Antibody variants against a helical site on an HI0074 family protein

An aspartate on a helix, with a serine about one turn away and hydrophobic side chains nearby, marked the site on the target, an HI0074 family nucleotidyltransferase substrate binding protein from Bacillales. The binder was an antibody Fv. Binding was never measured, and every structure and outcome described here was a computed prediction.

Target sequence: MEALTIKQQHFLRQYKDWLDQVVEALALVVQFYRDGHEEQGDGLLSETIAGFERFGEENMTMRIIFGQEEERAQEWEQFQQHIYIGQDIPSLTDPIEKIAYITKETLPAFQRWRTIVEATLSET

Starting antibody: VH: QITLKESGPTLVKPTQTLTLTCTVSGFSLKKANVHWIRQPPGKALEWLGVILGIGIIKYNAAFMSRLTITKDNSKNQVVLTMNNMDPVDTATYYCARARRGENSKDYWGQGTLVTVSS VL: DIQMTQSPSSLSASVGDRVTITCKASQDISNKLAWYQQKPGKAPKLLIYDASSRYTGVPDRFSGSGYGTDFTFTISSLQPEDIATYFCQQSKSDPLTFGQGTKLEIK

Modelled complex:
Amino acid sequence: MEALTIKQQHFLRQYKDWLDQVVEALALVVQFYRDGHEEQGDGLLSETIAGFERFGEENMTMRIIFGQEEERAQEWEQFQQHIYIGQDIPSLTDPIEKIAYITKETLPAFQRWRTIVEATLSET
Amino acid sequence: QITLKESGPTLVKPTQTLTLTCTVSGFSLKKANVHWIRQPPGKALEWLGVILGIGIIKYNAAFMSRLTITKDNSKNQVVLTMNNMDPVDTATYYCARARRGENSKDYWGQGTLVTVSS
Amino acid sequence: DIQMTQSPSSLSASVGDRVTITCKASQDISNKLAWYQQKPGKAPKLLIYDASSRYTGVPDRFSGSGYGTDFTFTISSLQPEDIATYFCQQSKSDPLTFGQGTKLEIK
Repeated sequence: MEALTIKQQHFLRQYKDWLDQVVEALALVVQFYRDGHEEQGDGLLSETIAGFERFGEENMTMRIIFGQEEERAQEWEQFQQHIYIGQDIPSLTDPIEKIAYITKETLPAFQRWRTIVEATLSET
Repeated sequence: QITLKESGPTLVKPTQTLTLTCTVSGFSLKKANVHWIRQPPGKALEWLGVILGIGIIKYNAAFMSRLTITKDNSKNQVVLTMNNMDPVDTATYYCARARRGENSKDYWGQGTLVTVSS
Repeated sequence: DIQMTQSPSSLSASVGDRVTITCKASQDISNKLAWYQQKPGKAPKLLIYDASSRYTGVPDRFSGSGYGTDFTFTISSLQPEDIATYFCQQSKSDPLTFGQGTKLEIK
């Protein structure tokens, strides 16, 4: 993998900072559901995950950084499936099911992806 | 352009199994939720169930014992199967899309009338 | 199951009139209510979601309000093309349930 440009490194640091915020926001979403504040939980989850639409397969910088090598592209694709999954959680009508899905699936997927992003930053 | 279209038999005998196919275009089944709804003649709409983009299926408990919803993302198809049809199941059957994270249905198929009679 | 009761079941109004239709839920559904328009022989069309949010492309004369159990749908100035049946749907709890509909006619 060729070294990232200064602009790409800057982009990736901002992306990683966003991932940190999203991981914290997901914990808050779970707390809203536990406290019976389902509407606030749904709103925060939707808002938080909607920001990732811009960083999908059509984003050229993301493709340059993560789409060039087969193993890394597969890891990125797996993470993107969890973005879609997270966007769908408000369609459920049972807060207990929402909590279970976030804690067992969504949050671990975001934490794993954050680790991959951190490793990518360290390699440059 | 987003479209949904229901297809299948228009006449079914009592006790038979109904199979309806909803074929979609203009969006990915992975990124949207598809509901099945029916409307008996002159009566209110009835929600049958939904399959989410992520594959989770929820059924109306009143129909759950005889209702199956499946999908094939690569074929752009969602399939409804309802066992043990009865004349009271005569209705127009719709499939409808909801955006991810939502339950309001922004695109509907034109519907197919299924008549259950001897 | 949450029951949705619409009022009136039918009404007749003149072009330009303000039309009001209500839905009552049998229990609290917060803002999880949608309004649909259905013309004869056609599939429903979404007008209002989350009780008060107008769907894209829906004219400004259509509006919704309410929270909890009492919801109102309003057409501020009735147009000839608004002849249809209107119904609400709650999405707070499974099974999702619909109002019985309000048939709107022009005098």

The prefixes H: and L: denote the antibody's heavy and light chains, numbered sequentially, and target residues have no prefix. At the start, the heavy-chain loops gathered around Asp88 and Ser91, while CDR-L3 reached Thr93. Each round was compared with the reference, the best design up to that point.

Round 1 put arginine in place of H:Gly53, valine in place of H:Ile54 and serine in place of H:Asn103. The first two had hydrogen-bonded to Asp88 through their backbones, with H:Ile54 also touching Ile85, and H:Asn103 had bonded to the Ser91 backbone. The variant scored far below the reference and could not be placed reliably on the target. Arginine may have crowded CDR-H2 against Asp88, but no swap was isolated.

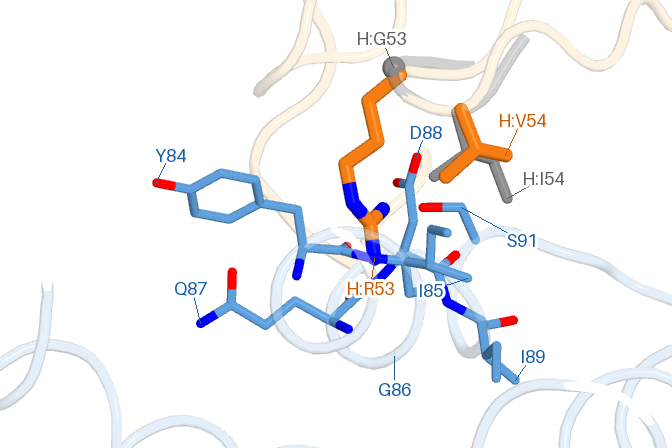
Arginine in place of H:Gly53 and valine in place of H:Ile54, overlaid on the earlier pose near Ile85 and Asp88, with old side chains gray, new ones orange and target residues blue. In every panel, a dashed line is a polar contact in that particular model; the discussion ignores those that don't recur across predictions.

Round 2 tried threonine in place of H:Lys30, which had no lasting contact, and proline in place of H:Arg100, which lay against Tyr84, Gln87 and Asp88 and hydrogen-bonded to Gln87. Computed binding went up, and both swaps were kept. The H:Thr30 backbone bonded to Tyr84, while proline preserved the packing without the Gln87 bond. Either the new bond or a stiffer CDR-H3 could have helped.

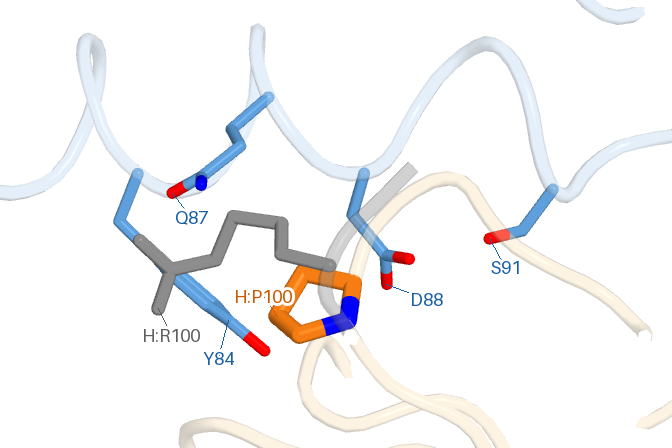
Proline in place of H:Arg100, beside Tyr84, Gln87 and Asp88.

Round 3 introduced isoleucine in place of H:Thr30, which bonded to Tyr84, and valine in place of H:Ile54, then resting on Tyr84, Ile85 and Tyr101. This pair scored below the reference. H:Ile30 touched Tyr84 without the bond, valine reached only Ile85, and H:Gly101 and H:Glu102 lost their backbone bonds to Ser91. The lost contacts probably explained the decline, though either swap could have been responsible.

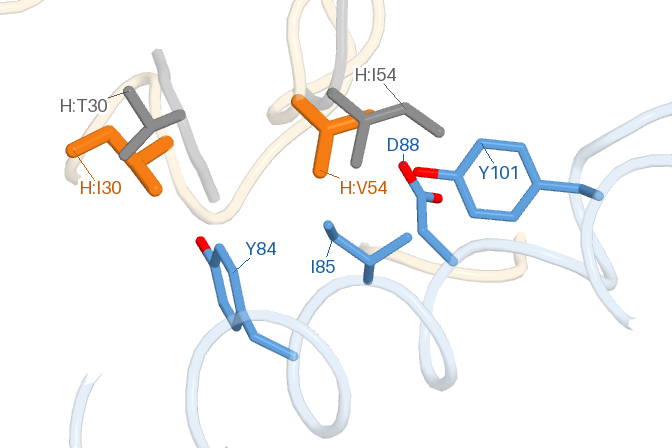
Isoleucine in place of H:Thr30 and valine in place of H:Ile54, with Tyr84, Ile85 and Tyr101.

Round 4 made a single swap, histidine in place of H:Asn103, which bonded to the Ser91 backbone. Computed binding went down sharply, and no dependable pose emerged. The larger ring may not have fitted as the antibody then sat.

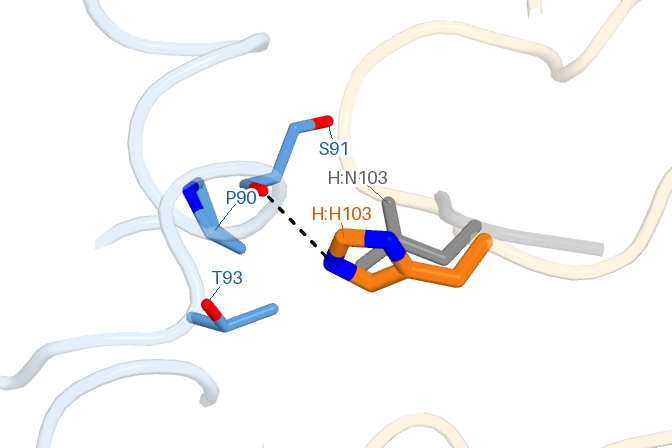
Histidine in place of H:Asn103, near Pro90, Ser91 and Thr93.

Round 5 put glycine in place of H:Ile54, the side chain against Tyr84, Ile85 and Tyr101. The variant scored above the reference and replaced it. The antibody shifted, so that the backbones of H:Gly54 and H:Gly55 bonded to Asp88 and H:Leu52 settled against Asp88 and Ser91. Contacts from H:Lys31 to Tyr84, H:Asn33 to Asp88 and H:Pro100 to Gln87 were lost. Removing the side chain apparently let the loop curl around the carboxylate, a good acceptor for backbone amide hydrogens.

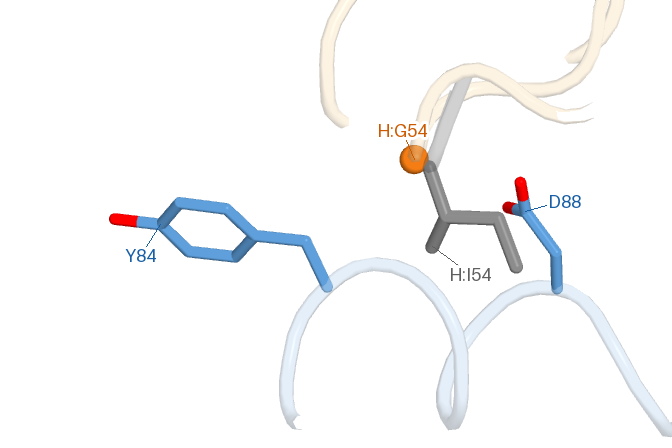
Glycine in place of H:Ile54 near Tyr84 and Asp88, with the earlier antibody overlaid on the new pose.

Round 6 combined threonine in place of H:Asn33, glutamate in place of H:Gly54 and valine in place of H:Lys58. The originals had supplied, respectively, a hydrogen bond to Ser91, a backbone bond to Asp88, and a salt bridge to Glu97 with packing against Leu92. The design scored far below the reference, leaving its position uncertain. Repulsion between glutamate and Asp88 was one plausible cause, and removal of the salt bridge another.

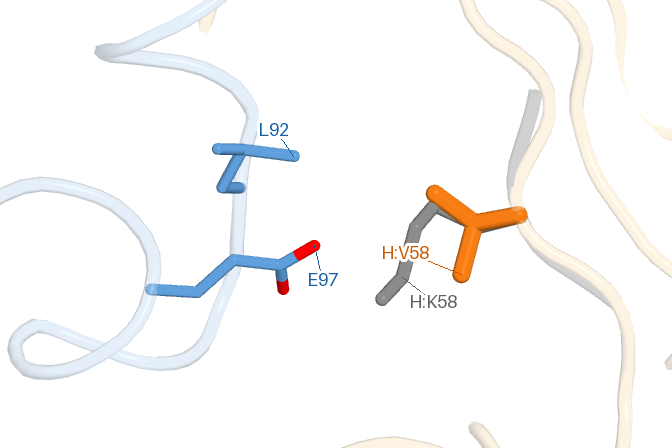
Valine in place of H:Lys58, overlaid on the earlier pose beside Leu92 and Glu97.

Round 7 tested asparagine in place of L:Asp94, which touched and hydrogen-bonded to Thr93. Computed binding went down. Asparagine only grazed Thr93 despite its similar shape, suggesting that the charged carboxylate was the better hydrogen-bond partner.

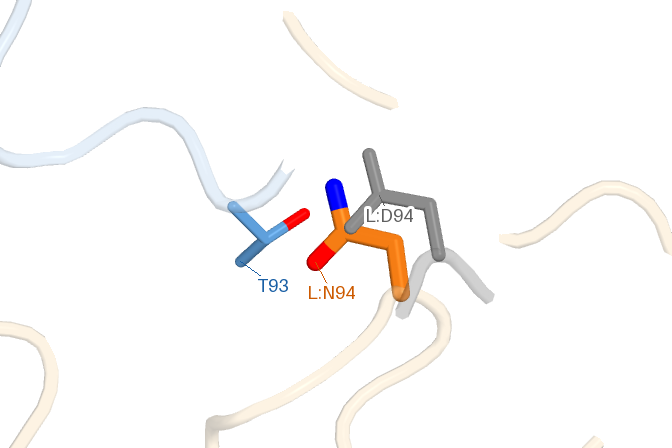
Asparagine in place of L:Asp94, next to Thr93.

Round 8 brought lysine in place of H:Gly53, phenylalanine in place of H:Gly101 and aspartate in place of L:Ser93. The H:Gly101 backbone had bonded to Ser91, while H:Gly53 only brushed Asp88, as L:Ser93 did Thr93. The combination scored far below the reference. Lysine lay against Gln87, phenylalanine found no stable partner, and aspartate remained marginal. Bulk at either glycine may have kept the loops from approaching the helix closely.

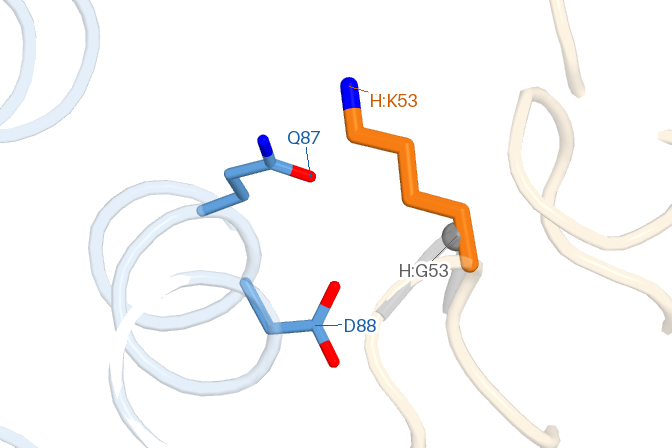
Lysine in place of H:Gly53, with Gln87 and Asp88.

Round 9 put histidine in place of H:Asn103, tyrosine in place of L:Ser93 and phenylalanine in place of L:Leu96. The asparagine had bonded to the Ser91 backbone, and both light-chain residues scarcely reached Thr93. Computed binding went up, and all three swaps entered the reference. Histidine rested on Ser91 and phenylalanine on Thr93, while tyrosine stayed peripheral. The contrast with round 4 suggested that histidine depended on its surroundings, either the pose adopted with H:Gly54 or the light-chain swaps.

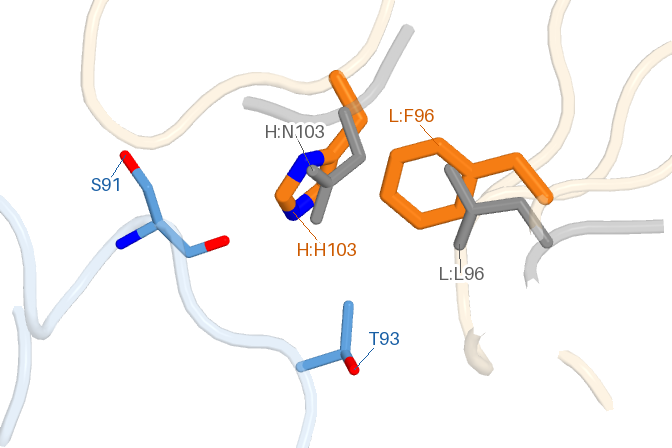
Histidine in place of H:Asn103 and phenylalanine in place of L:Leu96, by Ser91 and Thr93.

Round 10 tried asparagine in place of H:His103, which rested on Ser91, and serine in place of L:Tyr93, which skimmed Thr93. The result scored below the reference. Asparagine regained its bond to the Ser91 backbone, and serine hardly met Thr93. H:Ile56 traded Ile85 for Leu92, and contacts formed from H:Thr30 to Tyr84 and from H:Glu102 to Ser91. These gains seemingly did not offset the lost packing.

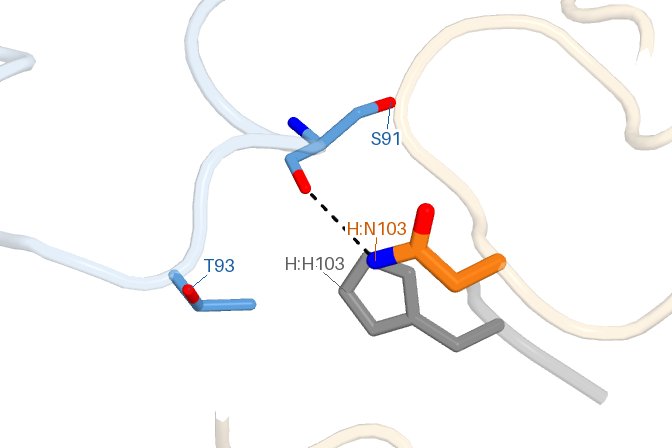
Asparagine in place of H:His103, near Ser91 and Thr93.

Round 11 introduced phenylalanine in place of H:Lys105, serine in place of L:Tyr93 and leucine in place of L:Phe96. Of the originals, only L:Phe96 had made a substantial contact, with Thr93. Computed binding was essentially unchanged, and the reference stood. Neither H:Phe105 nor L:Leu96 held a contact and serine stayed marginal, but L:Asp94 gained a backbone bond to Thr93. The light-chain rings thus looked dispensable, pointing tentatively to H:Gly54 as the change that had accommodated histidine.

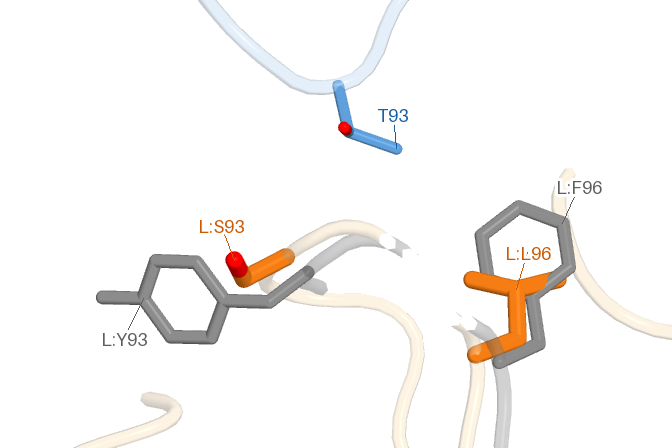
Leucine in place of L:Phe96 and serine in place of L:Tyr93, around Thr93.

Round 12 combined aspartate in place of H:Leu52, leucine in place of H:Ile56 and isoleucine in place of L:Phe96. H:Leu52 had covered Asp88 and Ser91, H:Ile56 had touched Ile85 and Tyr101 while bonding to Asp88, and L:Phe96 had met Thr93. Computed binding went down steeply, with no trustworthy pose. A negative charge beside Asp88 was a likely contributor, though the swaps were not separated.

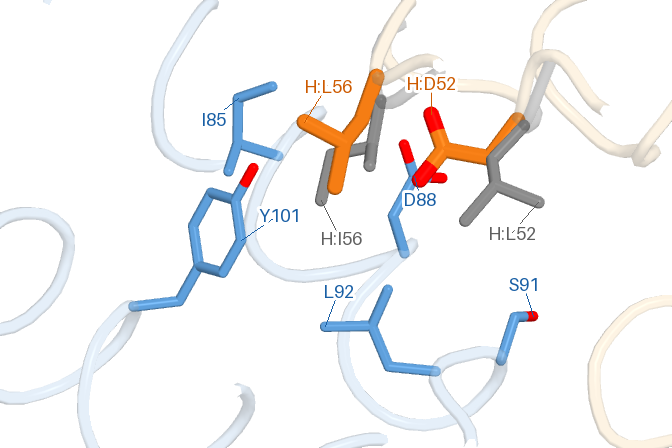
Aspartate in place of H:Leu52 and leucine in place of H:Ile56, overlaid on the earlier pose near Ile85, Asp88, Ser91 and Tyr101.

Round 13 tested only asparagine in place of H:His103, the ring against Ser91. It scored below the reference. The bond to the Ser91 backbone returned and H:Pro100 touched Gln87, but H:Lys31 lost a salt bridge to Glu53 and H:Ile56 again left Ile85. Histidine therefore appeared to help seat the other heavy-chain loops.

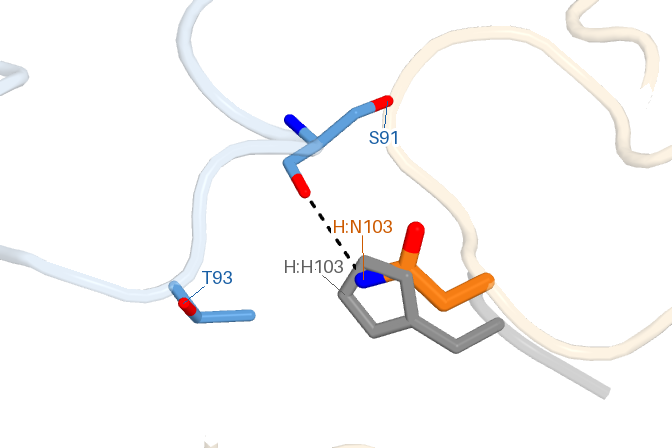
Asparagine in place of H:His103, with Ser91 and Thr93.

Round 14 paired asparagine in place of H:His103 with leucine in place of L:Phe96, replacing the rings against Ser91 and Thr93. Computed binding went down. Asparagine bonded to the Ser91 backbone, and leucine made only glancing contact with Thr93. Given round 13, losing histidine was probably enough to explain the drop.

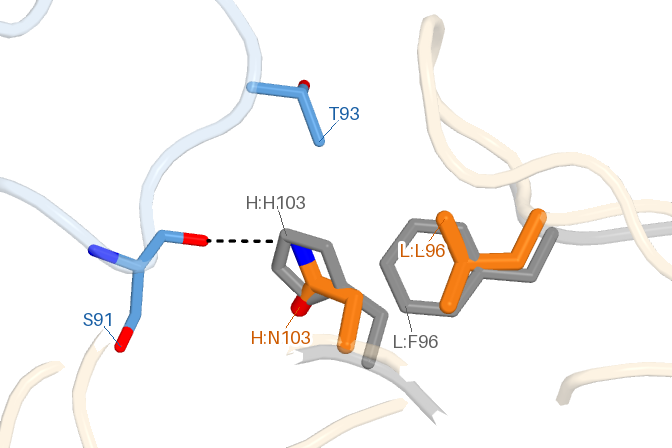
Asparagine in place of H:His103 and leucine in place of L:Phe96, beside Ser91 and Thr93.

The best design was that of round 9, which scored far above the start and had a confidently predicted interface. It carried H:Thr30, H:Gly54, H:Pro100, H:His103, L:Tyr93 and L:Phe96.

Final antibody: VH: QITLKESGPTLVKPTQTLTLTCTVSGFSLTKANVHWIRQPPGKALEWLGVILGGGIIKYNAAFMSRLTITKDNSKNQVVLTMNNMDPVDTATYYCARARPGEHSKDYWGQGTLVTVSS VL: DIQMTQSPSSLSASVGDRVTITCKASQDISNKLAWYQQKPGKAPKLLIYDASSRYTGVPDRFSGSGYGTDFTFTISSLQPEDIATYFCQQSKYDPFTFGQGTKLEIK

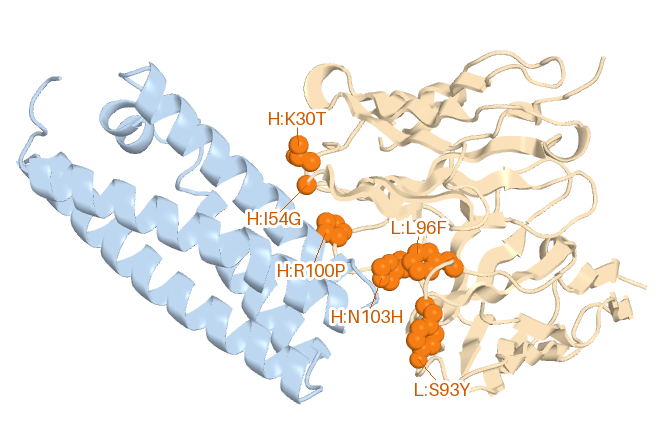
The whole final complex, with the target pale blue, the antibody pale orange and side chains that differ from the start as orange spheres.

Overall, the predictions favored a binder that surrounded Asp88 with backbone hydrogen bonds, using a flexible run from H:Gly53 to H:Gly55. Hydrophobic residues flanked that run, with H:Leu52 on Asp88 and Ser91 and H:Ile56 on Ile85 and Tyr101. Ser91 was best served by hydrogen bonds from H:Asn33 and the H:Gly101 backbone and, in designs with H:Gly54, by the ring of H:His103. At the edges, the positive charges of H:Lys31 and H:Lys58 paired with Glu53 and Glu97, and Thr93 preferred the carboxylate of L:Asp94 to an amide, whereas the ring of L:Phe96 seemed optional. The predictions argued against bulk at H:Gly53 or H:Gly101, acidic side chains near Asp88 and removal of the Glu97 salt bridge, although each of these was tested only alongside other swaps.